# Reading an Elongation Factor P Binder One Substitution at a Time

The target is elongation factor P from the bacterium *Tropheryma whipplei*, a protein that helps ribosomes get through difficult stretches of proline. The binder is a small helical protein of 63 residues. Every structure and every outcome described here is computed; none has been measured in a laboratory, so whether any of these designs really binds is unknown.

Target sequence: MASTSDIRNGVVLNINGQLNTVIEFQHVKPGKGGAFVRTKLKNILTGKVVDKTFNAGASVVLENVDRRDCTYLYRDADSFVFMDLADYDQIRLTASQVASAANYLSDNQKVVIATHNNAPLYVDLPPSVVLAVTHTEPGVQADRSTGGTKPATLETGYQIQVPLFITVGTRIRVDTRTGAYIGKA

Starting design: SEEERARERAQERMLELLSEWQRKRRAGTLSPRFERLLQEMIEAAKAGDYERAEELFEEAMRE

Predicted starting complex, target first:
Amino acid sequence: MASTSDIRNGVVLNINGQLNTVIEFQHVKPGKGGAFVRTKLKNILTGKVVDKTFNAGASVVLENVDRRDCTYLYRDADSFVFMDLADYDQIRLTASQVASAANYLSDNQKVVIATHNNAPLYVDLPPSVVLAVTHTEPGVQADRSTGGTKPATLETGYQIQVPLFITVGTRIRVDTRTGAYIGKA
Amino acid sequence: SEEERARERAQERMLELLSEWQRKRRAGTLSPRFERLLQEMIEAAKAGDYERAEELFEEAMRE
Repeated sequence: MASTSDIRNGVVLNINGQLNTVIEFQHVKPGKGGAFVRTKLKNILTGKVVDKTFNAGASVVLENVDRRDCTYLYRDADSFVFMDLADYDQIRLTASQVASAANYLSDNQKVVIATHNNAPLYVDLPPSVVLAVTHTEPGVQADRSTGGTKPATLETGYQIQVPLFITVGTRIRVDTRTGAYIGKA
Repeated sequence: SEEERARERAQERMLELLSEWQRKRRAGTLSPRFERLLQEMIEAAKAGDYERAEELFEEAMRE
């Protein structure tokens, strides 16, 4: 039996049959009235963020979320297909479930897929990935005060800013949370 | 363990074969025989028959 004392950022609550990730929480002890826990919850299915307050000590339902090591296989139309590396079963996610991770998925990219009762919830990428540059213009530094960057298209189709010395075919490390160039691989 | 090492090798082979499958699919050179061998390798690996999985990997890579 879980209670509000078990609420932490990152836990998954089942509220009226819907899964919500806690993204913020605060315990409040007012001068009058009972203590309570104020939360911001993100609905895993819809992405909608709501505020919810619980009386301190109230029962809550935590969900166990399985995290599976998978590799990306291919996409078709509006679906992304992965293979679980432990049992070789294929897991299909919608484009909305993959969301911005699609910008970083190259063939055989290793990911973690979170599931609940065999239903996929979301995809976690490593903090950085290595991707090849497929298009960028030759770098020309005209402004010495800025250090200069230029657009580069990655093998996934995603465009980021890179230093001027980066050329087509270079493999680069990219931050999957910000899209920033980290360095050469 | 011996079984654990065999399982790890099969996983590595599977990733290699999947890379080749993706390359062939993008190039339009994917054959029905390659597809059958990949599927058979998947089934062998699921069943823990890692010797057969290795044989299927080698045969598929020759396609």

In the modelled complex, the binder lays two helices against a patch of target strands and loops. The first helix does most of the work. Its Gln11 reaches the target's Leu85, Leu15 rests on Thr71 and Leu85, and Leu18 covers Leu73. Further along, Trp21 and Arg25 both lie against Tyr74, while Gln22 and Arg26 sit near Asp107. Ser19 hydrogen-bonds to Asn108, and Met14 meets Tyr88.

The second helix adds a smaller contact area. There, Ile42 packs against Met83, Ala45 against Tyr88, and Lys46 both covers Tyr88 and forms a salt bridge with Asp89. The patch therefore mixes greasy surface, aromatic rings, exposed backbone and acidic side chains.

Each trial below makes one substitution in the best design so far, called the parent. A substitution is carried forward only if the result is predicted to bind better than the parent.

## Trial 1: Arg25Glu

This trial swaps Arg25, on the binder's first helix, for glutamate. Under Arg25Glu, the interface with the target is predicted to become much weaker, so the parent stays as it was.

In the parent, the long arginine side chain lies against the target's Tyr74. Glu25 has no lasting contact with the target. The likely reason is the loss of that cover over the tyrosine ring, since glutamate is shorter and carries the opposite charge.

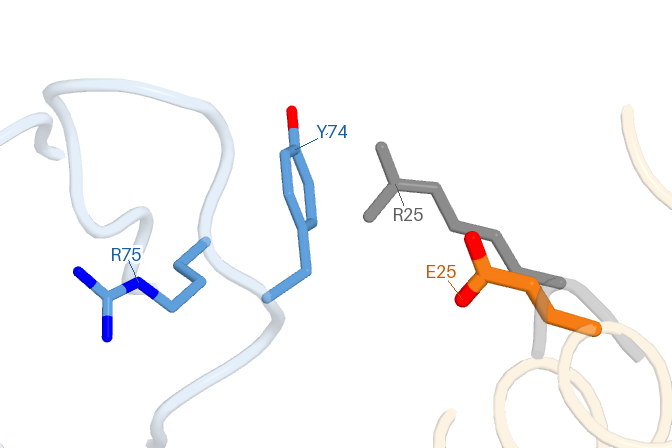
Close-up of Arg25Glu, with the old side chain in gray, the new one in orange, and the target's Tyr74 and Arg75 in blue. Here and below, any dashes link polar atoms that lie close in one sampled model; the description keeps to bonds found in a majority of the models.

## Trial 2: Leu15Asp

Here Leu15, also on the first helix, becomes aspartate. The Leu15Asp variant is predicted to be a much weaker binder than the parent, and it is not carried forward.

Leu15 nestles against the target's Thr71 and Leu85. With aspartate in its place, the model cannot settle on a reliable position for the side chain. A plausible reading is that a charged group is a poor replacement for a greasy one beside Leu85.

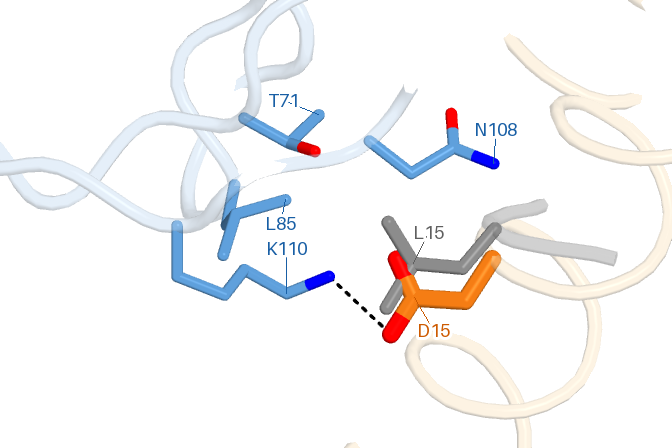
Close-up of Leu15Asp, with the target's Thr71, Leu85, Asn108 and Lys110.

## Trial 3: Ile42Leu

The next substitution is on the binder's second helix, where Ile42 becomes leucine. For Ile42Leu, the model expects binding to fall, and the parent remains in place.

Ile42 packs against the target's Met83. Leu42 keeps that contact and adds one with Tyr88, which sounds like a gain. However, the binder's Lys46 loses its own packing on Tyr88. The two side chains are about equally greasy, so the difference probably lies in shape: the new leucine may claim space on the tyrosine that the lysine was using.

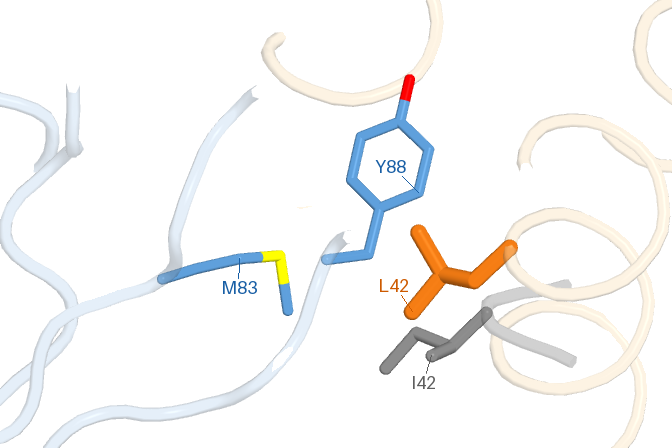
Close-up of Ile42Leu, with the target's Met83 and Tyr88.

## Trial 4: Arg26Leu

Back on the first helix, Arg26 is replaced by leucine. The Arg26Leu variant shows poorer predicted binding, so the parent is kept.

Arg26 forms a salt bridge with the target's Asp107. Leu26 does little more than graze that residue. Leucine has no charge to offer an acidic partner, and the lost salt bridge is the simplest explanation for the decline.

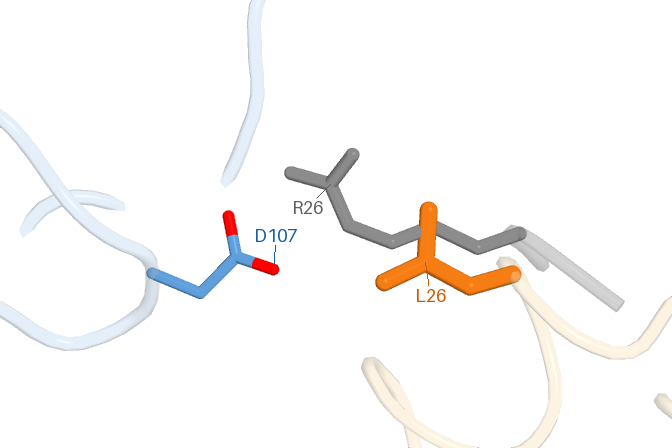
Close-up of Arg26Leu, with the target's Asp107.

## Trial 5: Gln11Gly

This trial trims Gln11, near the start of the first helix, to glycine. Under Gln11Gly, the interface is predicted to become weaker, and the parent does not change.

The side chain of Gln11 hydrogen-bonds to the backbone of the target's Leu85 and also packs against that residue. Glycine has no side chain to do either job, and all that remains is a marginal touch on Tyr88. The loss of both Leu85 contacts probably accounts for the result.

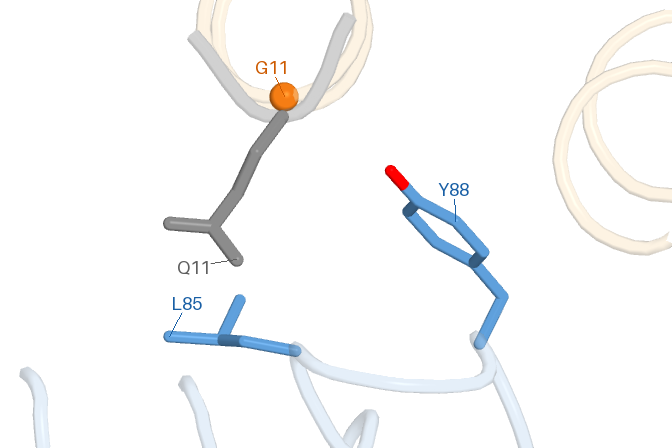
Close-up of Gln11Gly, with the target's Leu85 and Tyr88.

## Trial 6: Gln22Leu

Gln22, in the middle of the first helix's contact surface, becomes leucine. The Gln22Leu variant is predicted to be a weaker binder than the parent, which therefore stands.

Gln22 is a busy residue. Its side chain hydrogen-bonds to the backbone of the target's Tyr72 and Leu73, makes another hydrogen bond to Asn108, and packs against Asp107. Leu22 still packs on Asp107 and gains contact with Leu73 and Tyr74, but every one of those hydrogen bonds disappears. On the second helix, Ile42 also loses its packing on Met83. The extra greasy contact apparently does not repay the lost polar ones.

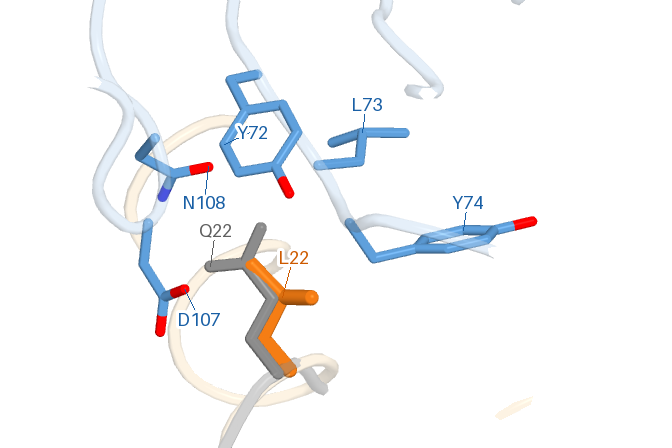
Close-up of Gln22Leu, with the target's Tyr72, Leu73, Tyr74, Asp107 and Asn108.

## Trial 7: Leu15Met

Position 15 returns, this time with methionine in place of leucine. For Leu15Met, the model expects binding to hold at about the same level. With no gain to carry forward, the parent keeps its leucine.

Met15 still packs against the target's Thr71, but it trades Leu85 for Lys110. Both side chains are uncharged and greasy, which may be why this exchange costs so little where aspartate cost so much.

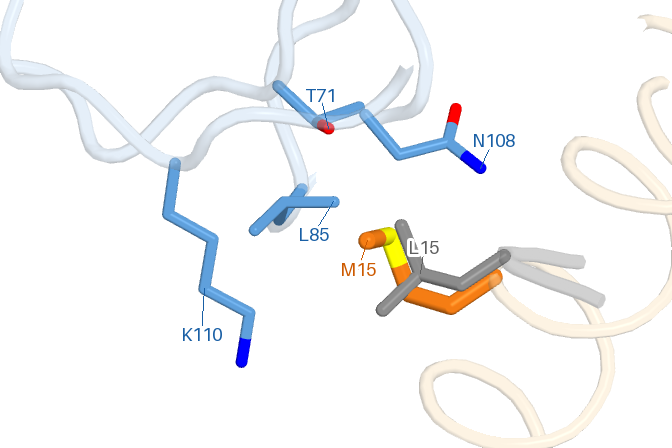
Close-up of Leu15Met, with the target's Thr71, Leu85, Asn108 and Lys110.

## Trial 8: Arg7Ala

Arg7 lies near the beginning of the first helix, and this trial cuts it back to alanine. The Arg7Ala variant shows better predicted binding and becomes the new parent.

The contacts offer no clear explanation. Arg7 only skims the target's Tyr88, and Ala7 does much the same. What can be said is that the long, charged side chain was not earning a visible place at the interface, so little was lost by removing it.

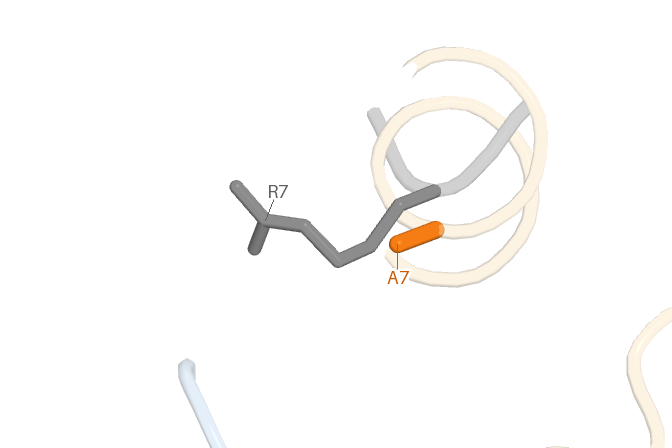
Close-up of Arg7Ala; no target residue is close enough to be drawn.

## Trial 9: Ala27Ser

Ala27, toward the end of the first helix, becomes serine in a design that now carries Ala7. Under Ala27Ser, the interface is predicted to become neither stronger nor weaker, and the parent stays.

Neither residue has a lasting contact with the target. A small side chain replaces another small one away from the interface, so a flat result is unsurprising.

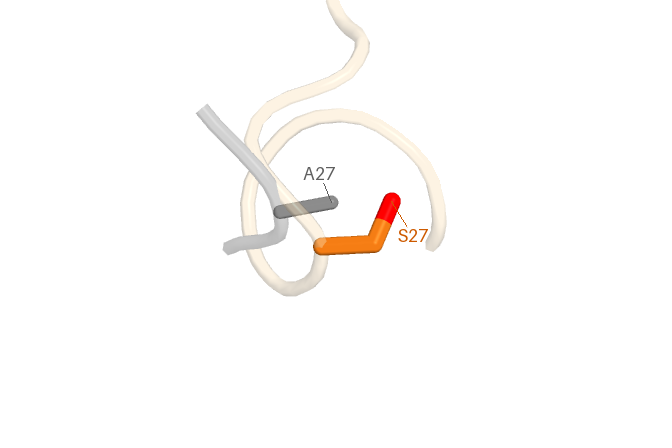
Close-up of Ala27Ser; no target residue is close enough to be drawn.

## Trial 10: Gln11Asp

Gln11 is changed again, now to aspartate. The Gln11Asp variant is predicted to be a much weaker binder than the parent and is set aside.

Aspartate does not leave the site empty. Asp11 hydrogen-bonds to the target's Tyr88, and its backbone makes a hydrogen bond to the same residue. What disappears is everything Gln11 had at Leu85: the hydrogen bond to its backbone and the packing. Aspartate is shorter and negatively charged, and its new bonds to Tyr88 do not seem to make up for what is lost.

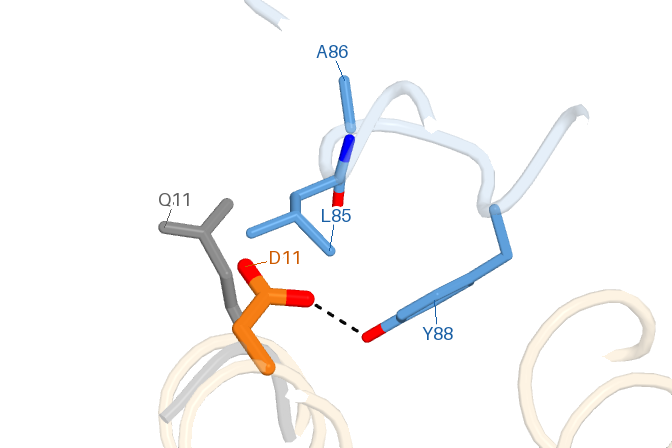
Close-up of Gln11Asp, with the target's Leu85, Ala86 and Tyr88.

## Trial 11: Gln11Phe

The same position now receives phenylalanine. For Gln11Phe, the model expects binding to fall sharply, so Gln11 remains in the parent.

The model finds no dependable placement for the new ring. Phenylalanine is bulky and cannot replace the side-chain hydrogen bond to Leu85's backbone, which fits the trouble seen with glycine and aspartate here.

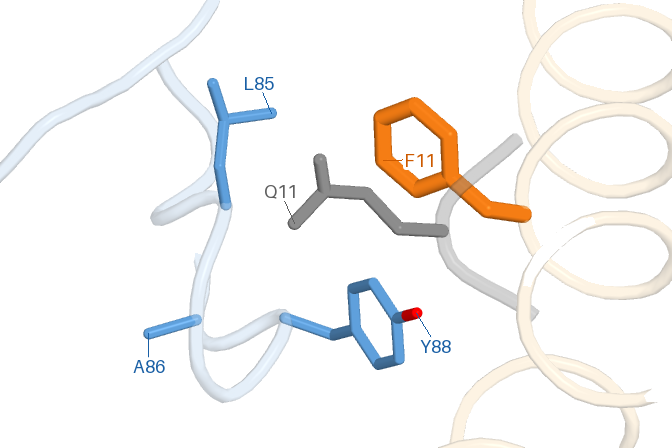
Close-up of Gln11Phe, with the target's Leu85, Ala86 and Tyr88.

## Trial 12: Glu40Gln

On the second helix, Glu40 becomes glutamine, which removes a negative charge but nearly preserves the size. The Glu40Gln variant shows essentially unchanged predicted binding, and the parent is retained.

Neither side chain has a lasting contact with the target. The position appears to lie outside the working interface, where losing one charge makes little difference.

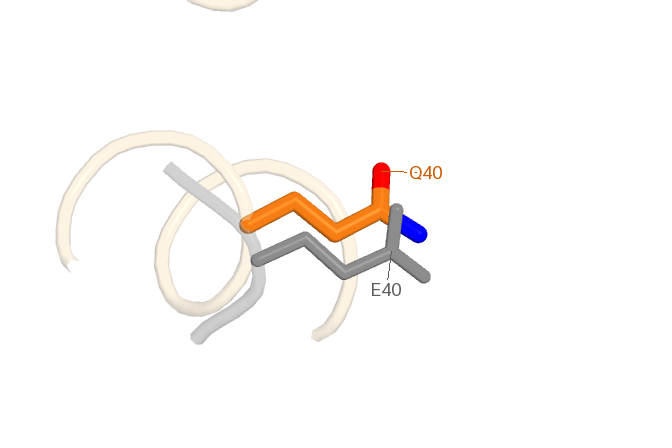
Close-up of Glu40Gln; no target residue is close enough to be drawn.

## Trial 13: Gln22Glu

Gln22 is revisited with glutamate, a side chain of nearly the same size but with a negative charge. Under Gln22Glu, the interface is predicted to become much weaker, and the parent is unchanged.

In this parent, Gln22 hydrogen-bonds to the backbone of the target's Leu73 and packs against Asp107. Glu22 still packs against Asp107, but now sets one negative charge close to another, and the hydrogen bond to Leu73 is gone. Repulsion between the two acids is a likely contributor.

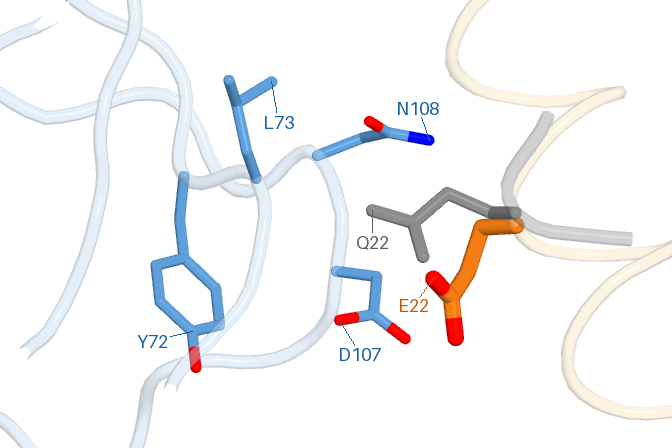
Close-up of Gln22Glu, with the target's Tyr72, Leu73, Asp107 and Asn108.

## Trial 14: Ser19Gly

Ser19, on the first helix between Leu15 and Gln22, becomes glycine. The Ser19Gly variant is predicted to be a stronger binder than the parent, so it takes over, now carrying both Ala7 and Gly19.

The contacts point the other way. Ser19 hydrogen-bonds to the target's Asn108, whereas Gly19 hardly reaches it. Glycine also tends to loosen helices. The contact change therefore does not explain the gain, which is best treated as a prediction without a known cause.

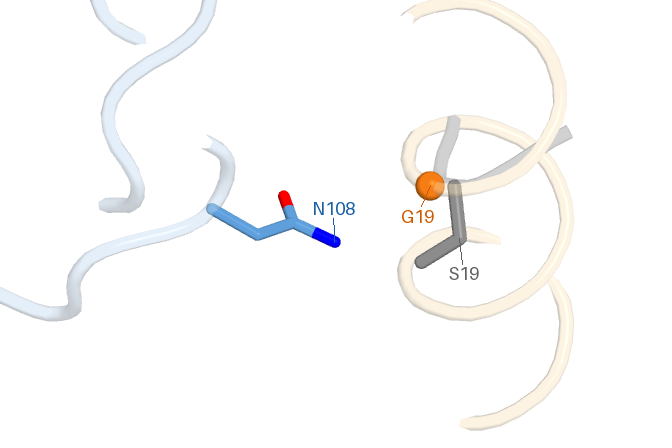
Close-up of Ser19Gly, with the target's Asn108.

## Trial 15: Gln22Lys

Position 22 now receives lysine, a longer side chain with a positive charge. For Gln22Lys, the model expects a large drop in binding, and glutamine stays in the parent.

A positive charge near the target's Asp107 might look attractive on paper. Yet the model gives Lys22 no trustworthy position, and the parent's hydrogen bonds to the backbone of Tyr72 and Leu73 are not seen. It may be that charge attraction alone cannot stand in for glutamine's polar contacts.

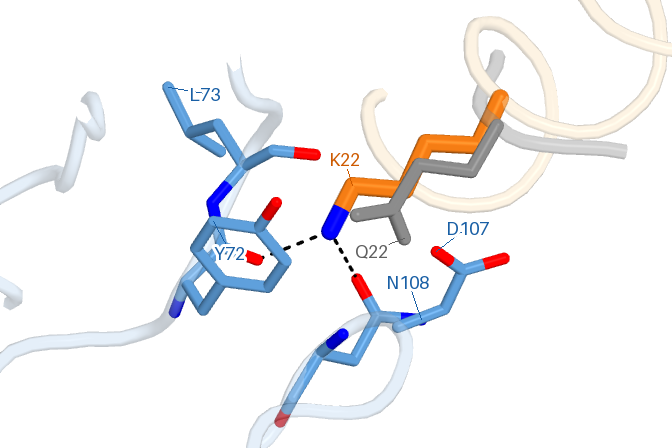
Close-up of Gln22Lys, with the target's Tyr72, Leu73, Asp107 and Asn108.

## Trial 16: Gln11Met

Gln11 is replaced by methionine, which is similar in length but greasy. The Gln11Met variant shows much poorer predicted binding, and it is not adopted.

Met11 still packs against the target's Leu85, adds packing on Tyr88, and keeps the backbone hydrogen bond to Tyr88. It loses the side-chain hydrogen bond to Leu85's backbone. Elsewhere on the binder, Leu15's backbone loses a hydrogen bond to Asn108, and Gln22 loses its bond to the backbone of Tyr72. Methionine's inability to replace glutamine's polar contact is a reasonable explanation, although the other losses may matter too.

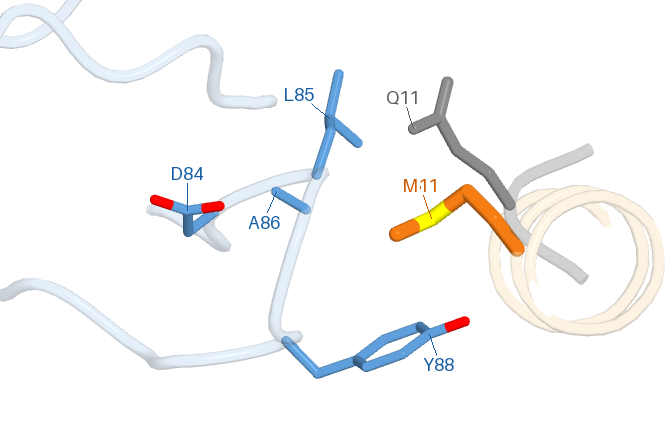
Close-up of Gln11Met, with the target's Asp84, Leu85, Ala86 and Tyr88.

## The final design

The overall best is the starting design with Arg7Ala + Ser19Gly, and it is predicted to bind better than the start. Its modelled interface is confident and keeps the main contacts of the original.

Final design: SEEERAAERAQERMLELLGEWQRKRRAGTLSPRFERLLQEMIEAAKAGDYERAEELFEEAMRE

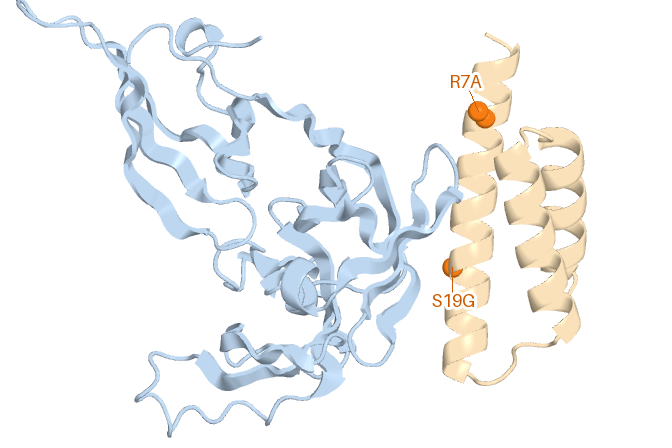
The whole final complex, with the target in pale blue, the binder in pale orange, and the side chains that differ from the start, at positions 7 and 19, as orange spheres.

## What this target wants from a binder

The predictions favor a first helix that combines greasy contact with well-placed polar groups. Position 11 wants glutamine, which both packs on the target's Leu85 and hydrogen-bonds to its backbone. Glycine, aspartate, phenylalanine and methionine all fall short there, even when some contact survives. Position 22 also wants glutamine, to reach the backbone of Leu73 and often Tyr72 beside Asp107. Leucine, glutamate and lysine all lose out, so neither grease nor charge of either sign is a good substitute.

Position 15 needs an uncharged, greasy side chain: leucine and methionine are predicted to perform about equally, while aspartate is a poor choice. Position 26 favors arginine over leucine, consistent with a salt bridge to Asp107. Position 25 favors arginine over glutamate, probably because arginine can cover Tyr74. On the second helix, position 42 prefers isoleucine to leucine, a reminder that similar greasiness does not guarantee a similar fit.

Acidic side chains deserve particular caution on the contact face of the first helix. At positions 11, 15, 22 and 25, each one tried brings a large predicted loss, though the lost contacts differ from site to site.

Small residues are favored at positions 7 and 19, with alanine over arginine and glycine over serine, but the contacts do not say why. Positions 27 and 40 tolerate the mild changes tried. Met14, Leu18, Trp21, Ala45 and Lys46 also touch the target in the final model, but no substitution tests them, so their importance remains an open question.